The surface this nanobody covers on MYLIP-A, a zebrafish E3 ubiquitin-protein ligase, consists of an exposed strand edge, a short loop and a neighboring helical patch. In the starting design, CDR3 pairs with the strand through backbone hydrogen bonds, while CDR1 sits near the loop.

Target sequence: MLCHVTRPDAVVMEIEVDAKANGEDCLNKVCRKLGIIEVDYFGLQFSGSKGENLWLNLRNRISQQMDNLTPCRLRLRVKFFVEPHLILQEQTRHLFFMHVKEDLHRGHLRMCSEQAQELSALLAQAEFGDYNQNTAKYWYTELCGSEPNQTTINSIIAKHKALEGLSQASVEYQALQLVSSLEHYGVEWHWARDAEAQRLAIGVGPEGIAICRDDFSLVNRISYPIIQIATQSGKSVYLTVTKESSDSVVLLFKLISNRAASGLYRAITETHAFYRCDT

Starting nanobody: EVQLVESGGGVVQPGGSLRLSCAASGFTVSYNYLYWYRQAAGIERELIASITSGGSTNYVDSVKGRFTISRDNSENTMYLQMNSLRAEDTGLYYCTAELRTYTFDEGSEYDYWGQGTLVTVSS

The predicted pose of the binder on its target:
Amino acid sequence: MLCHVTRPDAVVMEIEVDAKANGEDCLNKVCRKLGIIEVDYFGLQFSGSKGENLWLNLRNRISQQMDNLTPCRLRLRVKFFVEPHLILQEQTRHLFFMHVKEDLHRGHLRMCSEQAQELSALLAQAEFGDYNQNTAKYWYTELCGSEPNQTTINSIIAKHKALEGLSQASVEYQALQLVSSLEHYGVEWHWARDAEAQRLAIGVGPEGIAICRDDFSLVNRISYPIIQIATQSGKSVYLTVTKESSDSVVLLFKLISNRAASGLYRAITETHAFYRCDT
Amino acid sequence: EVQLVESGGGVVQPGGSLRLSCAASGFTVSYNYLYWYRQAAGIERELIASITSGGSTNYVDSVKGRFTISRDNSENTMYLQMNSLRAEDTGLYYCTAELRTYTFDEGSEYDYWGQGTLVTVSS
């Protein structure tokens, strides 16, 4: 069976796997072609019939999880983010950087203007090298997605000049260090509704779960140590949470589909399992 | 506390009928996808019938038109009506649901299955 695997930089890889292959077989082939031995950070995503963004289950057959197999369309994404200093391979750090660059381009990263200007300078150094007056003005306009004011441009120029002589690998590492300091680094977002049908954004991260309103304002934060049980049933995910009084409370999240509910359940349980095991 | 208990298996002649029951406790059958599997000797479990929370049904080709999956929400019970039984329908029949649980202190996940009920089709 033929898989079209889109990399974080939008380059499409053609991967051929057995008709009975599981998700792990495809991910391993992708990582081998990219020279990645740190496979555990990565996963493959696909779109559900209702527009869900779903992780391919690595232990199950691909053919049982996807609606269209001609070709099987997958996206290589970072599934589990760690502090940049824990990443051993430069190629792995490069893929993390490309993932972050795409998220920045799509507006999925929140940062102050100073951090955004610093990141823009690092991206410019990574892609174009040392500051060059002839190319920089067009590049900064493209990076910002709109024409930035002269003060912003001058700030980016000053920061870019300060990076003179740094290699692509060095500035990609610095960019990851900057992004890893942001509040929502490594957080995967899921849309849900509570028991009263109010929309929530559920953030699943290395240390726990953030329950936010649809504008991403925080309602509650739940660390993994206070969660006893997660249950997925139909379109619902239930969390049994221990209060300080030793009483339990059950939180309900209702999602648009059974697949979406399974997706949130797996995000919570697999993220907990990953960071518990100290990989 | 979640349990699934199959019943209604037995010995029947070819062309005969049986009705299997799956009594559920600890969850609500009406809000879940429900499944029947069968396992012939030496073979892995095979999905044979499903019913969605909305009531849509699916069957494997070998049982389509002969088997009917249904549920009774007031009894919290799922059924498999099996008609025109054949020798190749012999096996252990299991019910399950799209229901899974993860325990954080152990880091363990588990699904819920019944013990199975044996159906033997022989002359």

All structures and outcomes here come from computation, with no experimental test. Numbering runs sequentially along each chain, not by an antibody scheme. Each variant is built on and compared with the best design so far, called the parent. Residues belong to the nanobody unless identified as the target's.

## Variant 1: T101N and Y102H

Thr101 contacts target Ile229 and Thr231. Tyr102 pairs its backbone with target Ala230 and lies against target Tyr265, Thr269 and His272, hydrogen-bonding to the histidine. What happens with T101N and Y102H?

Prediction: A large loss, with no reliable binding position. The smaller histidine probably cannot reproduce tyrosine's reach, and asparagine is less suited to a strand than threonine, but their effects cannot be separated. The parent stays.

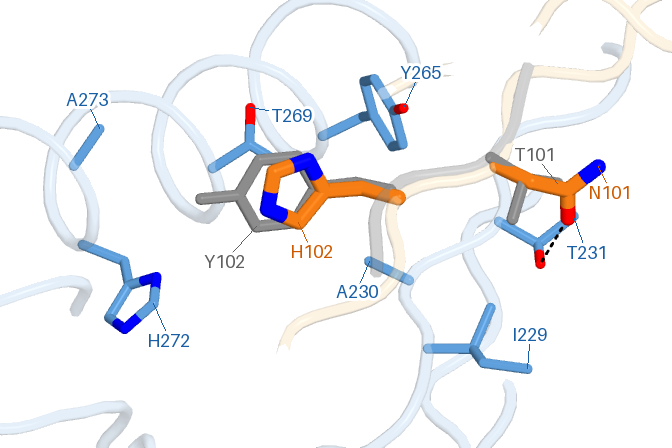
Y102H and T101N near target Ile229, Thr231, Tyr265 and His272, with old side chains gray, new ones orange and target residues blue. Dashes in these pictures mark polar contacts in a single prediction; some don't hold up in repeat predictions, and the text doesn't count them.

## Variant 2: E98M and F104Q

Glu98 only grazes the target. Phe104 nestles among target Tyr224, Ile227, Ile229, Ala230, Ile268 and His272, and pairs its backbone with target Gln228. How do E98M and F104Q fare?

Prediction: The pair is computed to be strongly unfavorable and is dropped. No dependable pose emerges. Putting polar glutamine into a largely hydrophobic pocket is the likely problem, although Met98 may contribute.

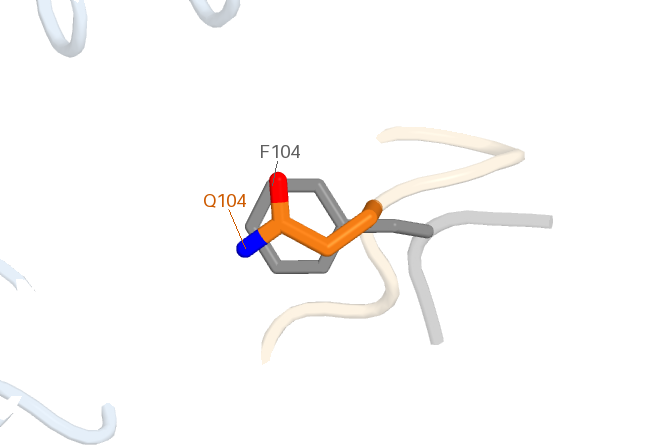
F104Q, with the old binder overlaid on the new pose and no target residue near enough to draw.

## Variant 3: L99I and T103V

In CDR3, Leu99 rests against target Ser233, while Thr103 skims target Gln228 and Ile229. What do L99I and T103V do?

Prediction: The variant comes out slightly ahead and becomes the parent. Ile99 keeps the serine contact, and Val103 settles against target Ile229. Isoleucine's preference for strands and valine's nonpolar surface could each help.

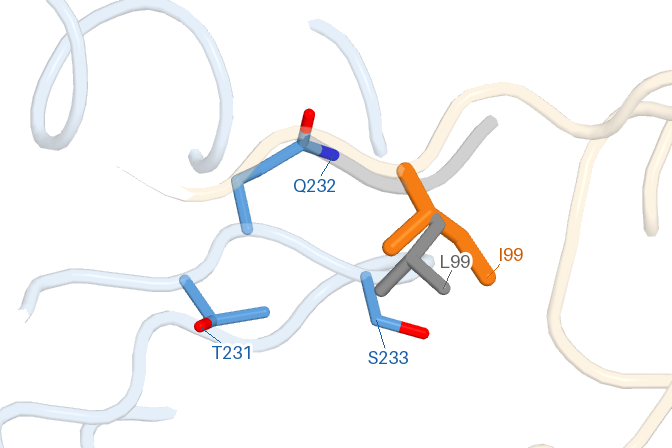
L99I beside target Thr231, Gln232 and Ser233.

## Variant 4: T28E, Y31D and V103R

In CDR1, Thr28 makes no lasting contact and Tyr31 brushes target Gly234, Lys235 and Asn258. Val103 leans on target Ile229. What comes of adding charges through T28E, Y31D and V103R?

Prediction: Essentially no change, so the parent stays. Arg103 still touches target Ile229, perhaps through its hydrocarbon stem, while Glu28 and Asp31 engage little or not at all. Asn32 gains packing against target Ser233, but Tyr33 and Ser53 lose contacts with target Asn258.

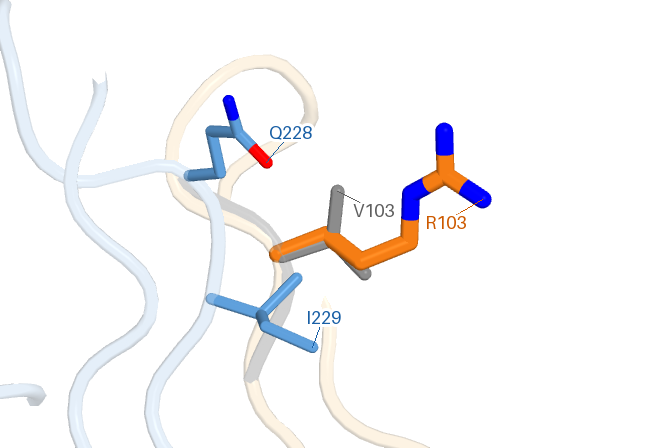
V103R beside target Gln228 and Ile229.

## Variant 5: Y33A, I99H and F104L

Tyr33 lies against target Asn258, Ile99 meets target Ser233, and Phe104 occupies the hydrophobic pocket. How does the complex respond to Y33A, I99H and F104L?

Prediction: It comes out level with the parent, which is retained. Leu104 preserves the backbone pairing and part of the pocket packing, suggesting that an aromatic ring is not essential. Ala33 hardly reaches the target, but new hydrogen bonds may compensate: His99 to target Ser233, and Glu98 to target Gly234 and Asn258.

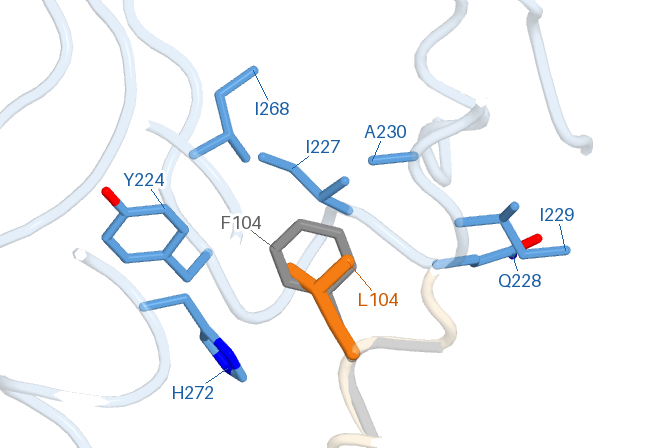
F104L among target Tyr224, Ile227, Ile229, Ile268 and His272.

## Variant 6: N32S, R100D and F104V

Asn32 hydrogen-bonds to target Ser233 and Gly234. Arg100 pairs with target Gln232 and rests on target Tyr265, near the like-charged target Arg266. Phe104 fills the pocket. What follows from N32S, R100D and F104V?

Prediction: The combination is predicted to destabilize the complex and is discarded. The nanobody adopts a different pose, with Asp100 forming salt bridges to target Arg75 and Arg106, the Val104 backbone bonding to target Arg193, and Ser32 disengaged. Shortening several interface side chains at once probably leaves too little to hold the original site.

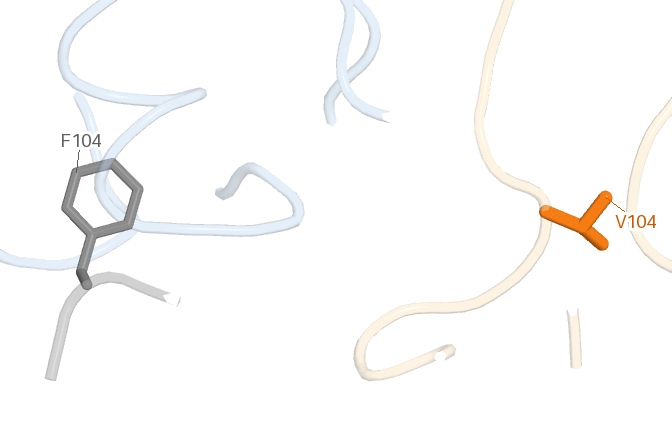
F104V, with the old binder superimposed on the new pose and no target residue within drawing range.

## Variant 7: Y31D, V103T and D105P

Tyr31 lightly touches the target loop, Val103 contacts target Ile229, and the Asp105 backbone bonds to target Arg276. Where do Y31D, V103T and D105P lead?

Prediction: To a predicted gain, and all three carry forward. Pro105 keeps the backbone bond, while Asp31 and Thr103 make only glancing contact. Tyr102 gains a hydrogen bond to the backbone of target Thr269, though Phe104 loses packing with target Tyr224 and Ile268. Proline might stiffen the loop, but the contacts offer no clear explanation.

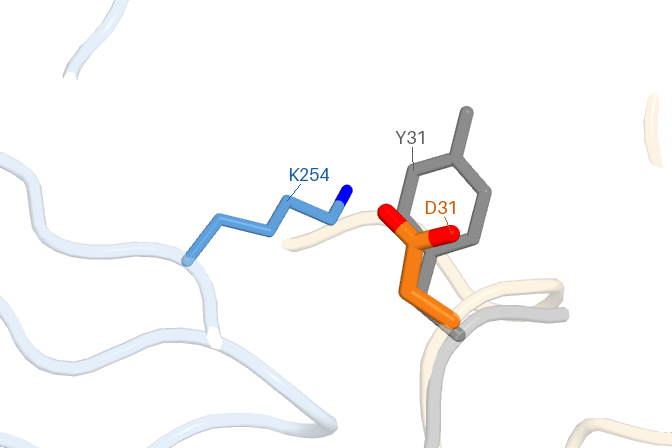
Y31D near target Lys254.

## Variant 8: E106K

Glu106 in CDR3 hydrogen-bonds to target Arg276 through its backbone. What does reversing its charge with E106K do?

Prediction: The replacement is computed to be neutral and is not kept. Lys106 and Pro105 lose their bonds to target Arg276. New interactions, including a salt bridge from Glu109 to target Arg266, may offset this.

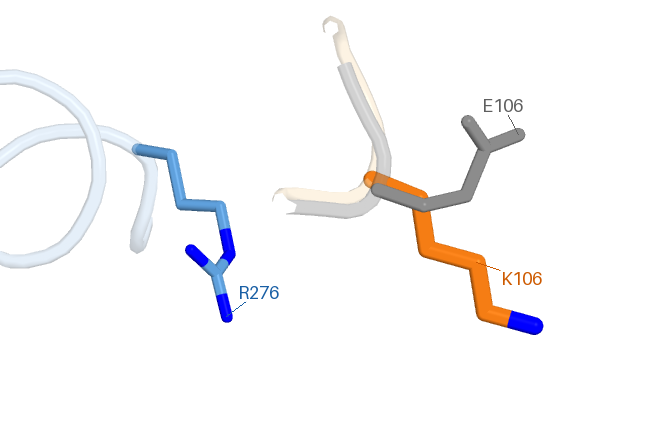
E106K beside target Arg276.

## Variant 9: P105A, E106S and S108R

Pro105 and Glu106 offer their backbones to target Arg276, while Ser108 has no regular partner. What is the effect of P105A, E106S and S108R?

Prediction: Neither a gain nor a loss, leaving the parent in place. Both backbone bonds survive, plausibly because they need no particular side chain, and Arg108 stays free of the target. Phe104 recovers its fuller packing as Tyr102 loses its bond to target Thr269.

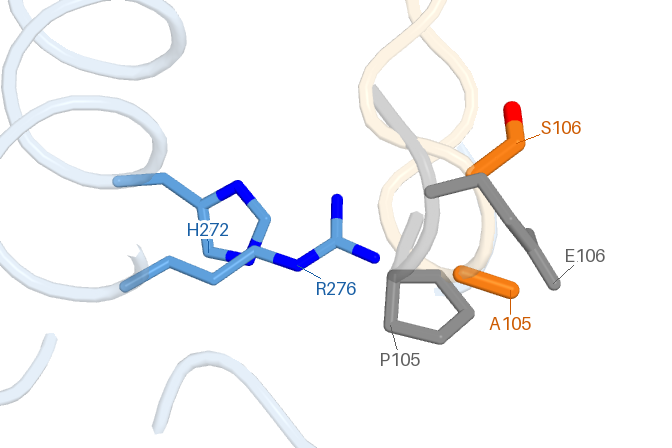
P105A and E106S near target His272 and Arg276.

## Variant 10: Y33H, P105D and Y110W

Tyr33 touches target Asn258, Pro105 bonds to target Arg276, and Tyr110 in CDR3 makes no sustained contact. How do Y33H, P105D and Y110W compare?

Prediction: About even, so none is adopted. His33 makes only faint contact, Asp105 retains the backbone bond, and Trp110 finds no target partner. Fuller packing by Thr101 and Phe104 may balance what is lost.

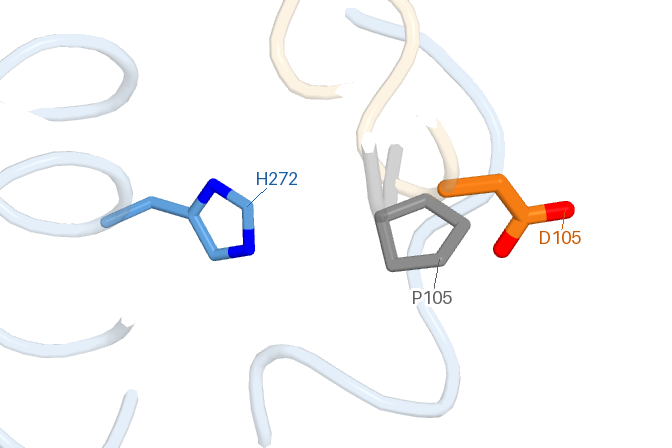
P105D near target His272.

## Variant 11: V29F, L34M, V60A, E98D and P105D

Val29 and Leu34 in CDR1 and Val60 in the framework have no stable target contacts. Glu98 skims target Gln232 through Gly234, and Pro105 bonds to target Arg276. What happens with V29F, L34M, V60A, E98D and P105D together?

Prediction: The set is predicted to stabilize the complex slightly, giving a new parent. Asp98 pairs its backbone with target Gly234 and hydrogen-bonds to target Asn258, while Asn32 gives up its bond to that glycine. Asp31 forms a salt bridge with target Lys254, Phe104 packs more fully, and Asp105 keeps the backbone bond. The shorter Asp98 may fit well here, but no single replacement can take the credit.

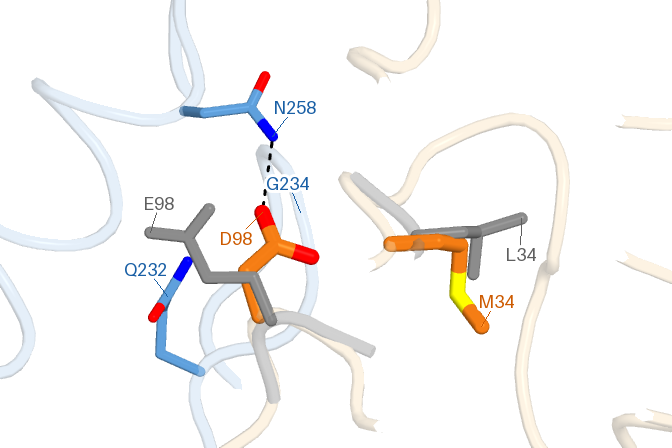
E98D and L34M with target Gln232, Gly234 and Asn258.

## Variant 12: N32Q

Asn32 hydrogen-bonds to target Ser233. What does lengthening it by one carbon, through N32Q, change?

Prediction: The variant comes out behind and is set aside. Gln32 keeps the bond and adds packing against the serine, but Asp98 loses its bonds to target Gly234 and Asn258, and Tyr33 no longer rests on the latter. The extra length seems to disturb its neighbors' fit.

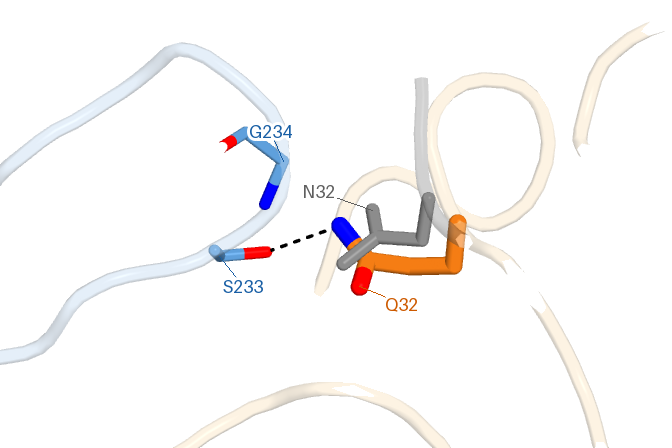
N32Q beside target Ser233 and Gly234.

## Variant 13: N32Y, M34L and A60V

Asn32 bonds to target Ser233, whereas Met34 and Ala60 lie outside the interface. How does N32Y fare alongside the reversions M34L and A60V?

Prediction: A large predicted loss, so the parent stands. Tyr32 bonds to and presses against the serine, and Tyr33 and Arg100 gain hydrogen bonds, but the Asp98 bonds and the Asp31 salt bridge disappear. The resemblance to N32Q suggests crowding at position 32, although the reversions may also matter.

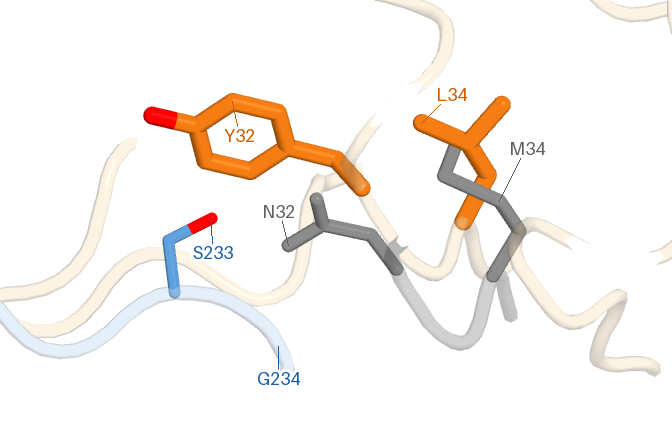
N32Y and M34L with target Ser233 and Gly234.

## Variant 14: D31Y

Asp31 forms a salt bridge with target Lys254. What happens when D31Y restores the original tyrosine?

Prediction: No appreciable difference, and the parent is kept. Tyr31 trades the salt bridge for a backbone hydrogen bond to target Asn258, while Asp105 and Glu106 lose their bonds to target Arg276. The salt bridge appears dispensable.

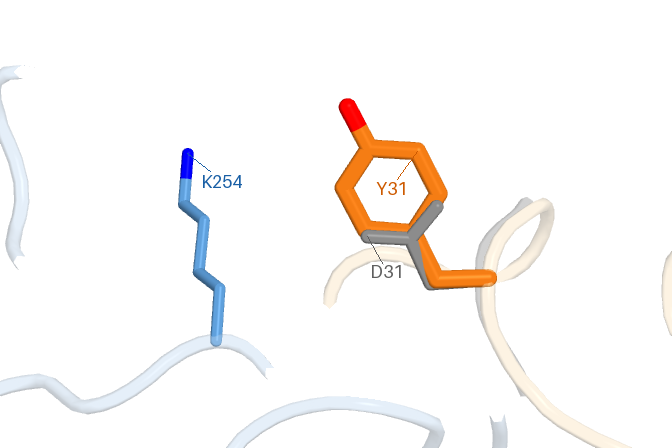
D31Y near target Lys254.

## What this target wants

The best design is variant 11, which comes out far ahead of the start in the prediction and has a confidently modelled interface. Its net replacements are V29F, Y31D, L34M, V60A, E98D and L99I.

Final nanobody: EVQLVESGGGVVQPGGSLRLSCAASGFTFSDNYMYWYRQAAGIERELIASITSGGSTNYADSVKGRFTISRDNSENTMYLQMNSLRAEDTGLYYCTADIRTYTFDEGSEYDYWGQGTLVTVSS

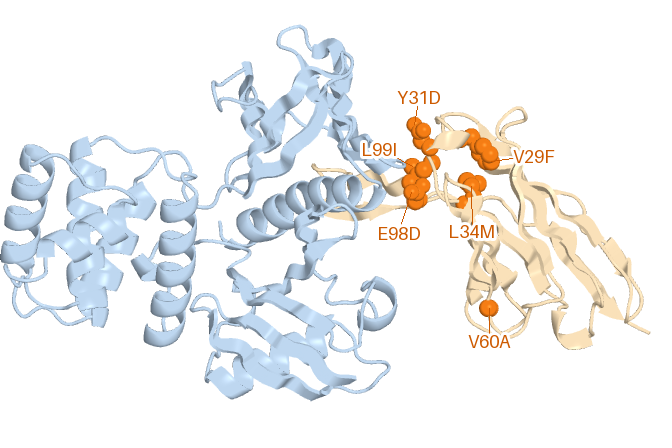
The final complex, with the target pale blue, the nanobody pale orange and side chains that differ from the start as orange spheres.

The predictions favor a CDR3 that extends the target's strand through the backbones of Arg100, Tyr102 and Phe104, while their side chains cover the helical patch. Tyrosine suits position 102 by combining packing with hydrogen bonding. Position 104 calls for a sizable hydrophobic residue, with leucine tolerated in one combination. Ile99 and Thr101 line the strand, and Glu109 meets target Tyr265 and Arg266.

Near the target loop, the predictions favor compact polar residues: Asn32 and, less certainly, Asp98. Positions 31, 103, 105 and 106 accept varied chemistry. The predictions argue against enlarging Asn32, even when the larger residue adds contact. They also caution against glutamine or valine at 104 and against disrupting Arg100 through Tyr102, although those replacements appear only in combinations.